# Design review of a nanobody against an MmcQ/YjbR family protein

The target is an MmcQ/YjbR family DNA-binding protein from Rhizobiaceae.

Target sequence: MRTEDLEKRALGLPGAVESAHFGKRDFRVGNRIFMSLPEAGRAVVKFTPDQQKLFLETEPGVCAAVPGGWGLKGWTSVYFADADEDIIGHVMDTAWRNVAPKTLIKTTAGD

Starting nanobody, numbered sequentially: QVQLVESGGGLVQAGGSLRLSCAVSGRTFSKYTMGWFRQAPGKEREFVAGISWSGRETYVADSAKGRFTISRDNAKNSVYLQMDSLKPEDTALYYCAAAEGDEFAGILNPDEYDYWGQGTQVTVSS

Co-folded model of the target and the binder:
Amino acid sequence: MRTEDLEKRALGLPGAVESAHFGKRDFRVGNRIFMSLPEAGRAVVKFTPDQQKLFLETEPGVCAAVPGGWGLKGWTSVYFADADEDIIGHVMDTAWRNVAPKTLIKTTAGD
Amino acid sequence: QVQLVESGGGLVQAGGSLRLSCAVSGRTFSKYTMGWFRQAPGKEREFVAGISWSGRETYVADSAKGRFTISRDNAKNSVYLQMDSLKPEDTALYYCAAAEGDEFAGILNPDEYDYWGQGTQVTVSS
Repeated sequence: MRTEDLEKRALGLPGAVESAHFGKRDFRVGNRIFMSLPEAGRAVVKFTPDQQKLFLETEPGVCAAVPGGWGLKGWTSVYFADADEDIIGHVMDTAWRNVAPKTLIKTTAGD
Repeated sequence: QVQLVESGGGLVQAGGSLRLSCAVSGRTFSKYTMGWFRQAPGKEREFVAGISWSGRETYVADSAKGRFTISRDNAKNSVYLQMDSLKPEDTALYYCAAAEGDEFAGILNPDEYDYWGQGTQVTVSS
């Protein structure tokens, strides 16, 4: 998956905007970061610890915990260049849902 | 166990300056990414500035860019927020917060910070 395609998919999520922190690109909803691009070919996304555990077990060639305290909270590296687009889409939707405002989640969920 | 104590708040005229300090006690200060947040009445707590555990990288929110500077002194276990060109809109309770680990992943997200101070009031009069 190319970086350009990753960007388009992230910005297609409800309320998503692009910005930067420490000179690194990030993607936000409700003024919270759900994904960042610290370097070429690697994204960092917000999972819960349980979600991270599951992705590490099911997608070990794609997902790895960020080192240290951030990783312990569920922040996860995603190596998207050679990953299946459907997997990356699911990863991104999961991360977005973890930080999006409740009202925005309710209007998109159709529950 | 980590404790954070903010100081340096007060009443200041618009256009004035304040320097906030955050003293950090307990475990090794150099393990923490540090952030300043603020909360005005009736509003959500918002990110103001953050600094990596090494002090090499800083980030300041757009609303404070060019006016506020964050720094740290690892020898004194302290973090500072220099606030210049203060505006009435900067009036808020200012919190220091600490998170264990490297920077980047969630510096803006208050839920990612493990330890919080009680806050210091900054009031900017017109």

All structures and binding effects here are computed predictions that only experiments could confirm.

Round 1. Gly101Arg and Phe104Leu alter the binder's CDR3. Gly101 grazes the target's Gly69 and Trp70, while Phe104 rests against target Phe22 and hydrogen-bonds through its backbone to His21. The pair is predicted to bind worse, and the starting sequence remains the working design. The variant yields no reliable pose, so neither mutation can be singled out.

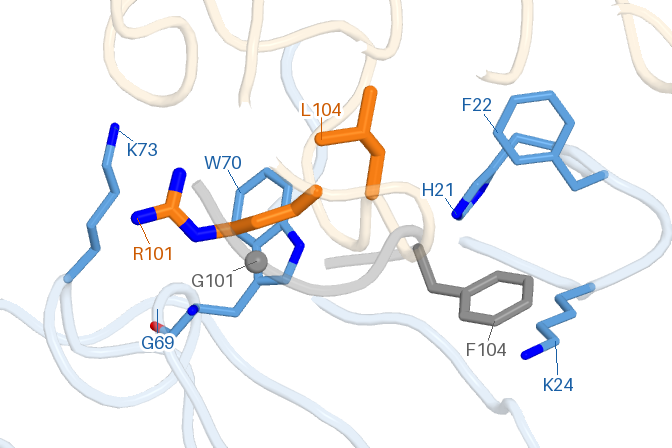
Phe104Leu and Gly101Arg near target His21, Phe22 and Trp70, with old side chains gray, new ones orange and target residues blue. Dashes in these pictures mark polar contacts in a single prediction; the description keeps to bonds found in a majority of the models.

Round 2. Glu100Phe, Gly101Ser and Asp102Tyr replace CDR3 residues that only skim the target helix around Trp70. Predicted binding is about the same, and the mutations are not kept. Phe100 meets target Gly68 and forms a backbone hydrogen bond with Gly69, binder Ser101 and Tyr113 touch Trp70, and Tyr102 finds no lasting partner. Extra contact along this helix apparently need not bring a gain.

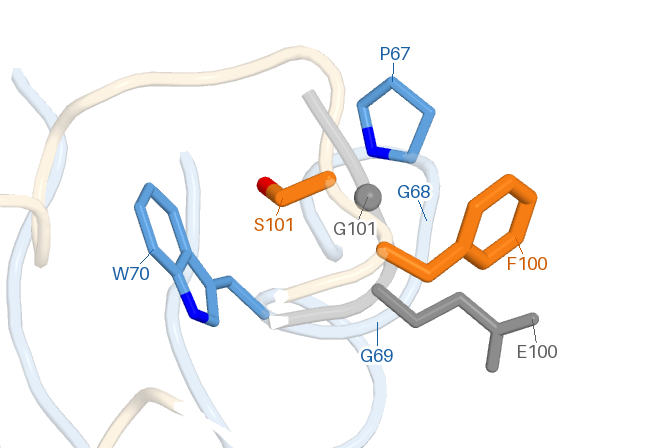
Glu100Phe and Gly101Ser beside target Gly68, Gly69 and Trp70.

Round 3. Glu103Trp, Ala105Tyr and Glu112Asp come together in CDR3. Glu103 brushes target Trp70, and Ala105 touches Trp75. Glu112 lies against both tryptophans, hydrogen-bonds to Trp75 and forms a salt bridge with target Lys46. This variant is predicted to bind much better and becomes the working design. Tyr105 spans target Val44, Val66, Trp70 and Trp75, while Trp103 stays peripheral. Asp112 keeps the salt bridge and hydrogen bond, and the binder's framework Glu44 gains a salt bridge with target Arg32. A large ring covering a hydrophobic patch that alanine hardly reaches is a plausible explanation, though no mutation is tested alone.

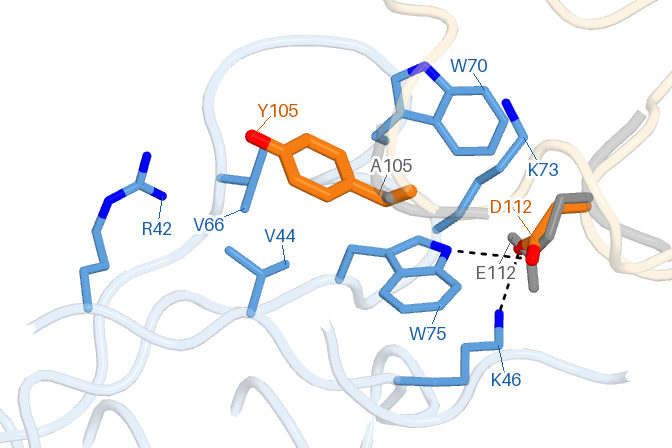
Ala105Tyr and Glu112Asp among target Val44, Lys46, Val66, Trp70 and Trp75.

Round 4. Asp102Phe changes a CDR3 residue whose backbone now hydrogen-bonds to target Trp70. The mutant is predicted to bind much worse and is dropped. Phe102 loses the bond and makes only glancing contact with Trp70. Tyrosine here also found no partner in round 2, although that combination was neutral. An aromatic ring seems to have little to engage, and in the present loop it may disturb the conformation.

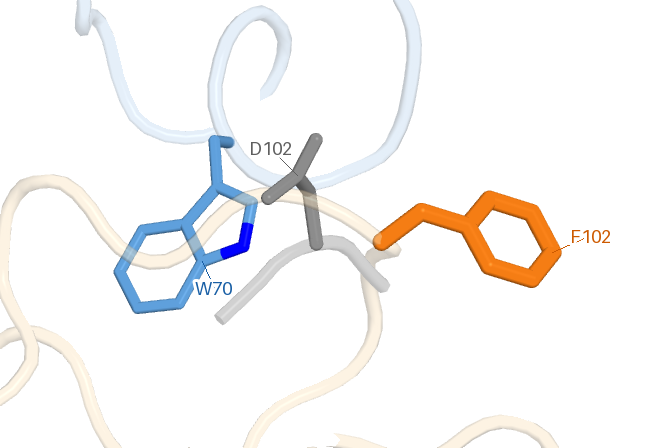
Asp102Phe next to target Trp70.

Round 5. Glu57Phe in CDR2 is paired with Leu108Trp in CDR3. Glu57 contacts target Phe22, and Leu108 lies against the strand residues Arg28 and Ile33. Together they are predicted to bind much worse, so the working design stands. No dependable pose emerges. Crowding by the larger side chains is possible, but there are no contacts to confirm it.

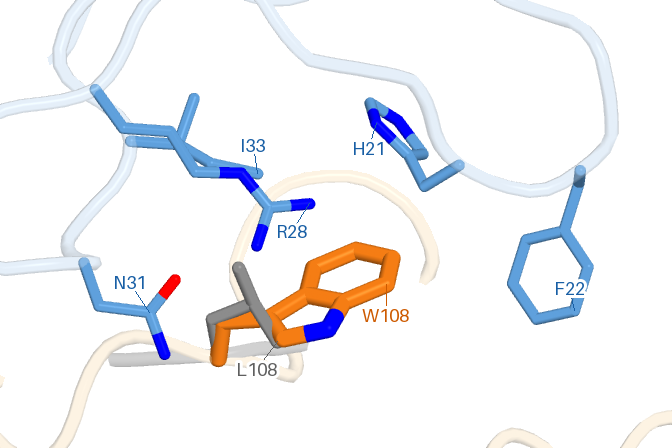
Leu108Trp near target Arg28, Asn31 and Ile33.

Round 6. Phe104Gly removes a CDR3 side chain that touches target His21, Phe22 and Lys24, at a position whose backbone hydrogen-bonds to His21. The change is predicted to bind better and is carried forward. Gly104 retains the bond to His21. Binder Trp103 now reaches Lys24 and takes over from Asp102 in forming a backbone hydrogen bond to Trp70, which binder Thr33 also contacts. Glycine allows backbone angles that other residues disfavor, and may let the loop settle more comfortably.

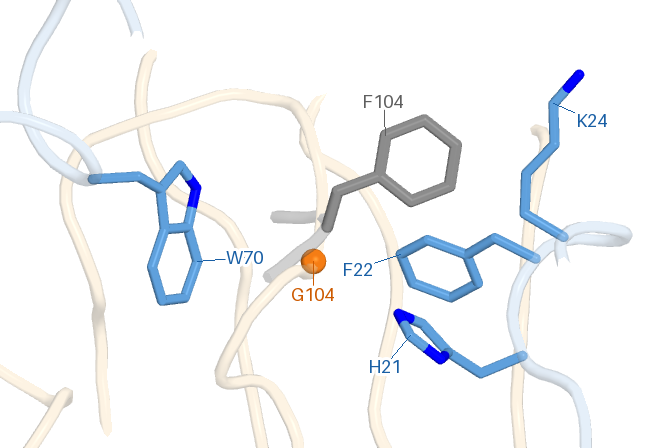
Phe104Gly beside target His21, Phe22 and Lys24.

Round 7. Gly50Pro and Ile51Phe in CDR2 accompany Tyr105Met in CDR3. The CDR2 residues scarcely reach target Phe22, whereas Tyr105 covers the patch of valines and tryptophans. The combination is predicted to bind much worse and is discarded. Met105 retains target Val44 and Trp75 but misses Val66 and Trp70, and neither CDR2 mutation adds contact. Binder Arg45 gains a backbone hydrogen bond to target Arg32, while binder Ser52 leaves Phe22 and Trp103 loses its bond to Trp70. Poorer coverage of the patch may contribute, as may strain from proline.

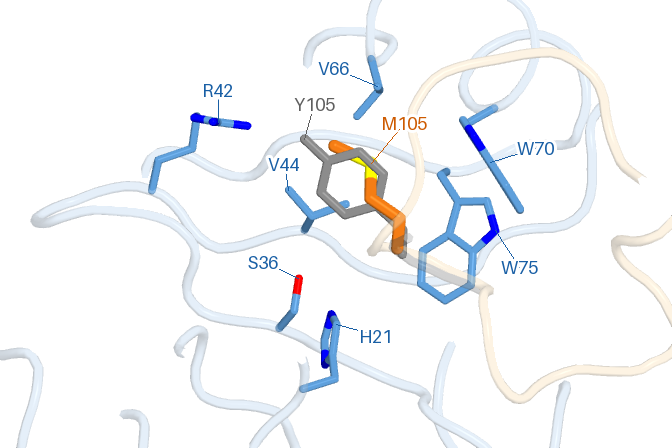
Tyr105Met among target Val44, Val66, Trp70 and Trp75.

Round 8. Leu108Gln puts a polar amide where the CDR3 leucine meets target Arg28 and Ile33. It is predicted to bind worse, and leucine stays. Gln108 keeps both neighbors and even adds a hydrogen bond to target Asn31. That bond may not repay the cost of stripping water from an amide beside the hydrophobic Ile33.

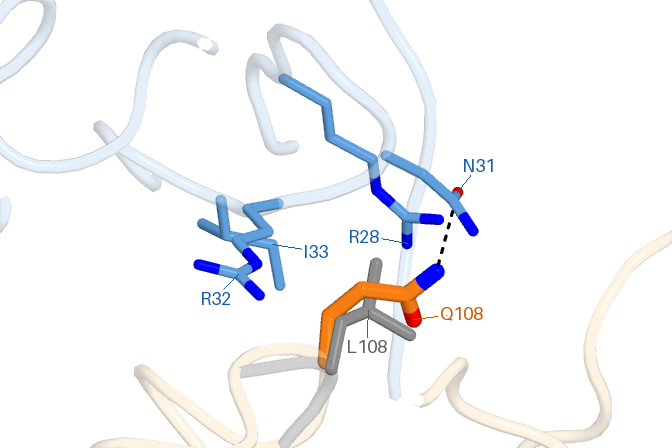
Leu108Gln with target Arg28, Asn31 and Ile33.

Round 9. Leu108Tyr places an aromatic ring at the same site, against target Arg28 and Ile33. This mutant is predicted to bind much worse and is set aside. Tyr108 touches both and hydrogen-bonds to Arg28, but the binder loses the Tyr59 bond to Arg28, the Gly104 bond to His21 and the Thr33 contact with Trp70. The ring probably makes room by displacing other parts of the interface, which would also fit the tryptophan variant in round 5.

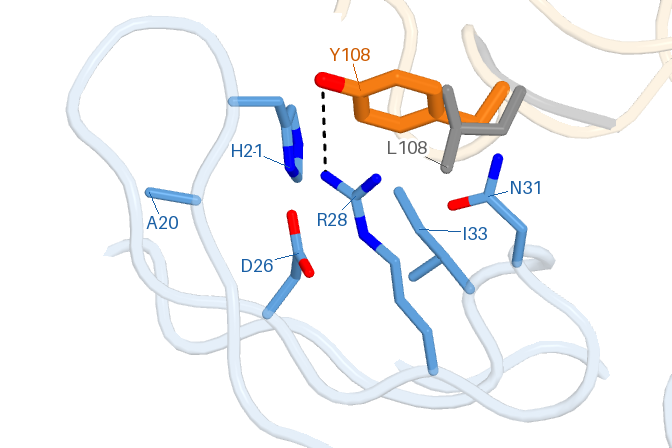
Leu108Tyr near target His21, Arg28 and Ile33.

Round 10. Gly104Ser adds a small side chain to the CDR3 residue whose backbone bonds to target His21. The serine version is predicted to bind worse, so glycine is retained. Ser104 preserves the bond and touches target Phe22, but binder Thr33 comes away from Trp70. With both serine and phenylalanine trailing glycine, backbone freedom seems more valuable here than side-chain contact.

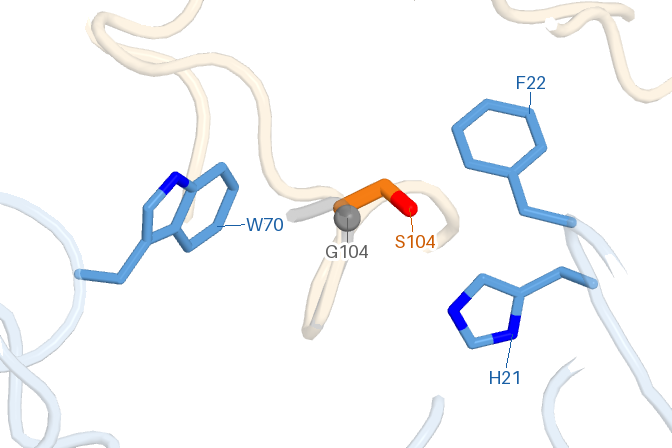
Gly104Ser beside target His21 and Phe22.

Round 11. Glu100Lys and Tyr105Pro change a CDR3 residue at the fringe of target Gly69 and Trp70 and the tyrosine on the hydrophobic patch. The variant is predicted to bind worse and is not adopted. Lys100 remains marginal, and Pro105 touches target Val44, Trp70 and Trp75 but not Val66. Elsewhere, binder Tyr59 trades its hydrogen bond with Arg28 for one with the Ala20 backbone, Asp102 regains its bond to Trp70, and Ser52 and Trp103 lose contact with Phe22 and Lys24, respectively. Proline's shorter reach is a likely factor, though the charge reversal could also matter.

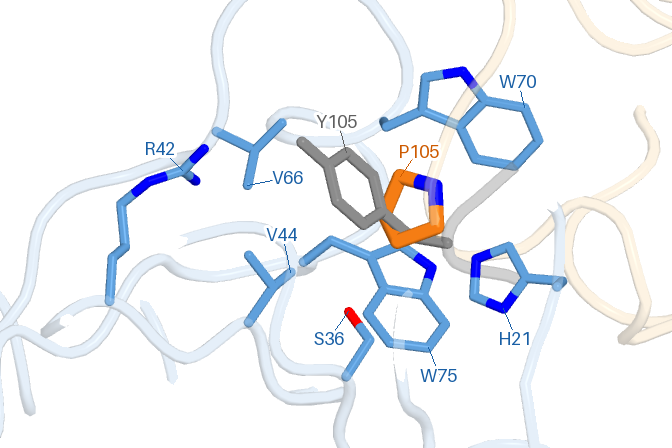
Tyr105Pro against target Val44, Val66, Trp70 and Trp75.

Round 12. Ser52Ala in CDR2 joins Gly101Asp and Ile107Leu in CDR3. Ser52 touches target Phe22, Gly101 grazes Trp70, and Ile107 leans on His21 and Phe22. Binding is predicted to be essentially unchanged, and the working design stays as it is. Ala52 and Leu107 keep the same partners, as suits conservative substitutions. Asp101 gains a hydrogen bond to Trp70, perhaps offset by binder Thr33 and Trp103 losing their interactions with that residue.

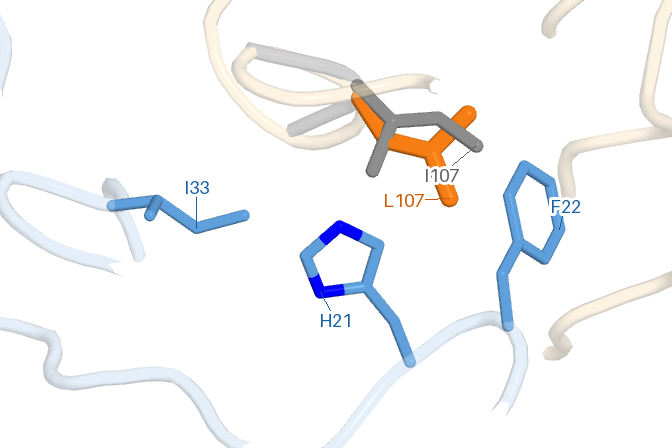
Ile107Leu beside target His21 and Phe22.

Round 13. Tyr59Ser in CDR2 and Leu108Ala in CDR3 shorten side chains that both meet target Arg28. Tyr59 hydrogen-bonds to it and touches His21 and Phe22, while Leu108 also contacts Ile33. The pair is predicted to bind better and becomes the working design. Both positions release Arg28 but keep their other partners. Binder Asn109 gains contact with Ile33, while Trp103 loses Lys24 and its bond to Trp70. Less bulk around Arg28 may let CDR3 sit closer to the target strand, although the two mutations' contributions cannot be separated.

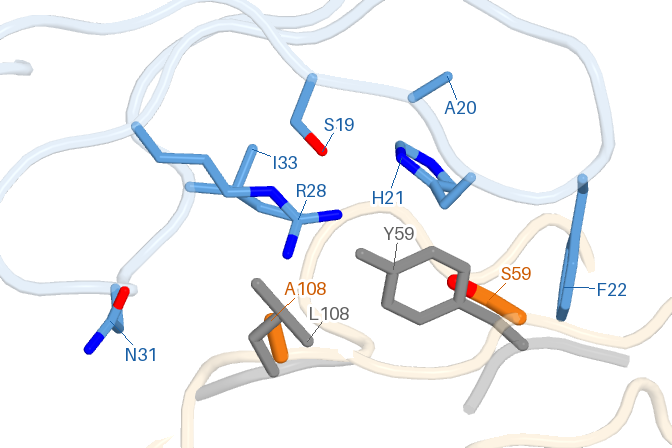
Tyr59Ser and Leu108Ala around target His21, Phe22, Arg28 and Ile33.

Round 14. Glu100Asp is combined with Tyr105Pro in CDR3. Glu100 lightly touches the target's Trp70 helix, and Tyr105 still covers Val44, Val66, Trp70 and Trp75. The result is predicted to bind worse and is not kept. Asp100 stays at the edge, and Pro105 again misses Val66. Because position 100 keeps its charge this time, the loss of tyrosine becomes the likelier cause in both proline variants.

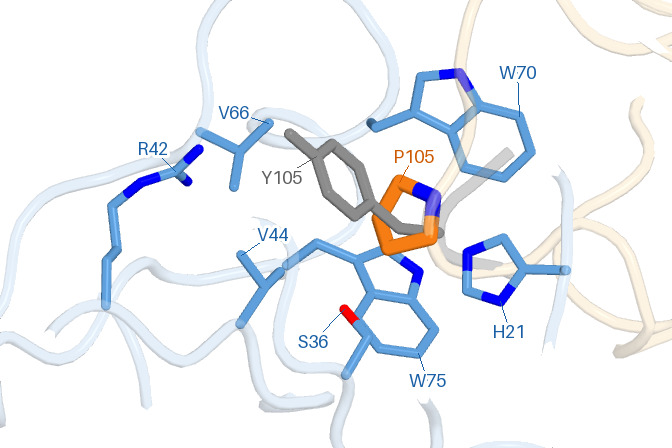
Tyr105Pro with target Val44, Val66, Trp70 and Trp75.

Round 15. Asp112Tyr replaces the CDR3 carboxylate that pairs with target Lys46, hydrogen-bonds to Trp75 and lies against Trp70 and Trp75. The mutant is predicted to bind much worse, so aspartate remains. Tyr112 touches both tryptophans but makes neither polar interaction. Binder Tyr105 shifts from Trp70 toward target Pro38, while binder Glu100 and Trp103 pick up interactions with Trp70. The site appears to need a negative charge, and the ring may also crowd Tyr105.

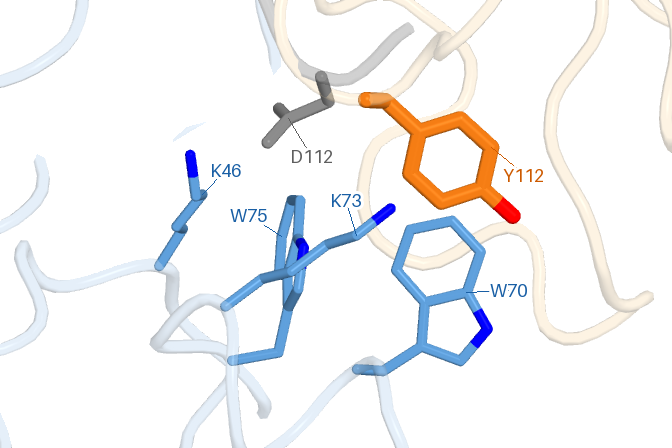
Asp112Tyr among target Lys46, Trp70 and Trp75.

Round 16. Gly106Asp, Ile107Asn and Asp112Glu all fall in CDR3. Gly106 skims the target's tryptophans, Ile107 rests on His21 and Phe22, and Asp112 engages Lys46 and Trp75. This set is predicted to bind much worse and is dropped. Glu112 preserves the acid's interactions and adds a backbone hydrogen bond to target Lys73, and Asn107 adds one to His21. Asp106 presses against target Ile33 and Trp75, while binder Glu44, Ser52 and Ala108 lose Arg32, Phe22 and Ile33, respectively. Polar side chains against hydrophobic surfaces at 106 and 107 are a plausible cause, but none of the mutations is isolated.

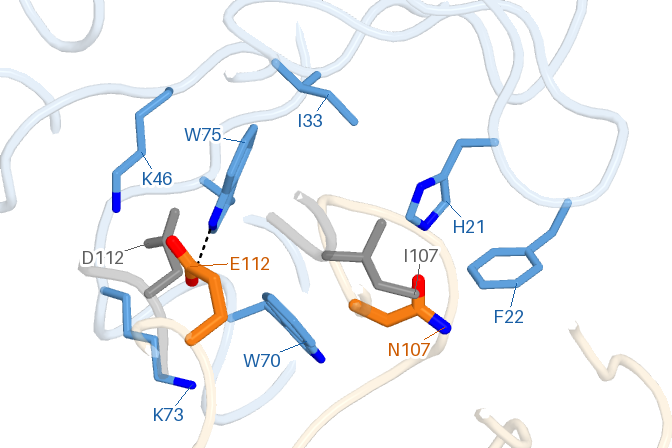
Asp112Glu and Ile107Asn with target His21, Phe22, Lys46 and Trp75.

Round 17. Glu57Ser and Ser59Tyr in CDR2 come with Gly104Phe in CDR3. Glu57 touches target Phe22, Ser59 touches His21 and Phe22, and the Gly104 backbone bonds to His21. The variant is predicted to bind much worse, leaving the working design in place. It has no trustworthy pose to inspect. Restoring the original aromatics reverses round 6 and part of round 13, which may matter, but Ser57 could also contribute.

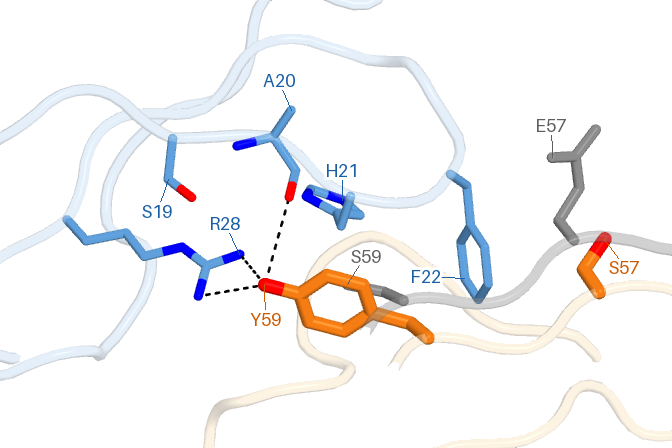
Ser59Tyr and Glu57Ser near target His21, Phe22 and Arg28.

Round 18. Thr33Arg in CDR1 and Tyr105Lys in CDR3 replace residues that both contact target Trp70, with Tyr105 also covering Val44, Val66 and Trp75. The pair is predicted to bind much worse and is discarded. The complex cannot be modelled with confidence, so any explanation is tentative. Positive charges would seem poorly suited to a hydrophobic patch bordered by target Lys46 and Lys73.

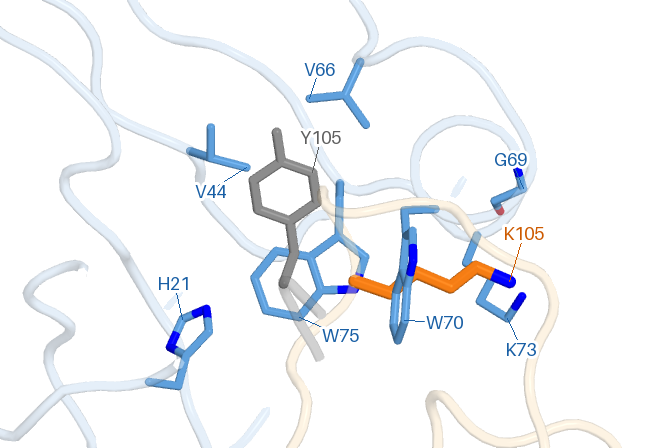
Tyr105Lys, laid onto the earlier design's pose, near target Val44, Val66, Trp70 and Trp75.

The best design overall comes from round 13 and carries Tyr59Ser, Glu103Trp, Phe104Gly, Ala105Tyr, Leu108Ala and Glu112Asp. It is predicted to bind much better than the starting nanobody, and its interface is modelled with confidence.

Final sequence: QVQLVESGGGLVQAGGSLRLSCAVSGRTFSKYTMGWFRQAPGKEREFVAGISWSGRETSVADSAKGRFTISRDNAKNSVYLQMDSLKPEDTALYYCAAAEGDWGYGIANPDDYDYWGQGTQVTVSS

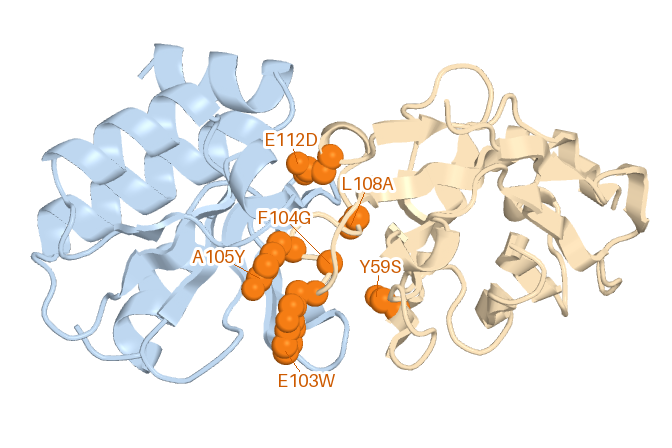
The final complex, with the target pale blue, the binder pale orange and side chains that differ from the start as orange spheres.

Against this target, the predictions favor an interface carried mainly by CDR3. Binder position 105 appears to want a large aromatic side chain across target Val44, Val66, Trp70 and Trp75, and position 112 an acid to engage Lys46 and Trp75. Binder Asp114 and Glu44 supply further salt bridges to target Lys73 and Arg32. Around target His21 and Phe22, the favored binder residues are glycine at 104, with its backbone hydrogen bond, and isoleucine or leucine at 107. Small residues at 59 and 108, favored as a pair, leave room at target Arg28, while binder Asn109 hydrogen-bonds to the Ile33 backbone.

The predictions argue against a side chain at 104, glutamine or a bulky ring at 108, phenylalanine at 102 and loss of the acid at 112. On less direct evidence, they also disfavor replacing Tyr105 or making 106 and 107 polar. Added hydrogen bonds often bring no predicted gain here, whereas trimming side chains can help when the main anchors stay in place.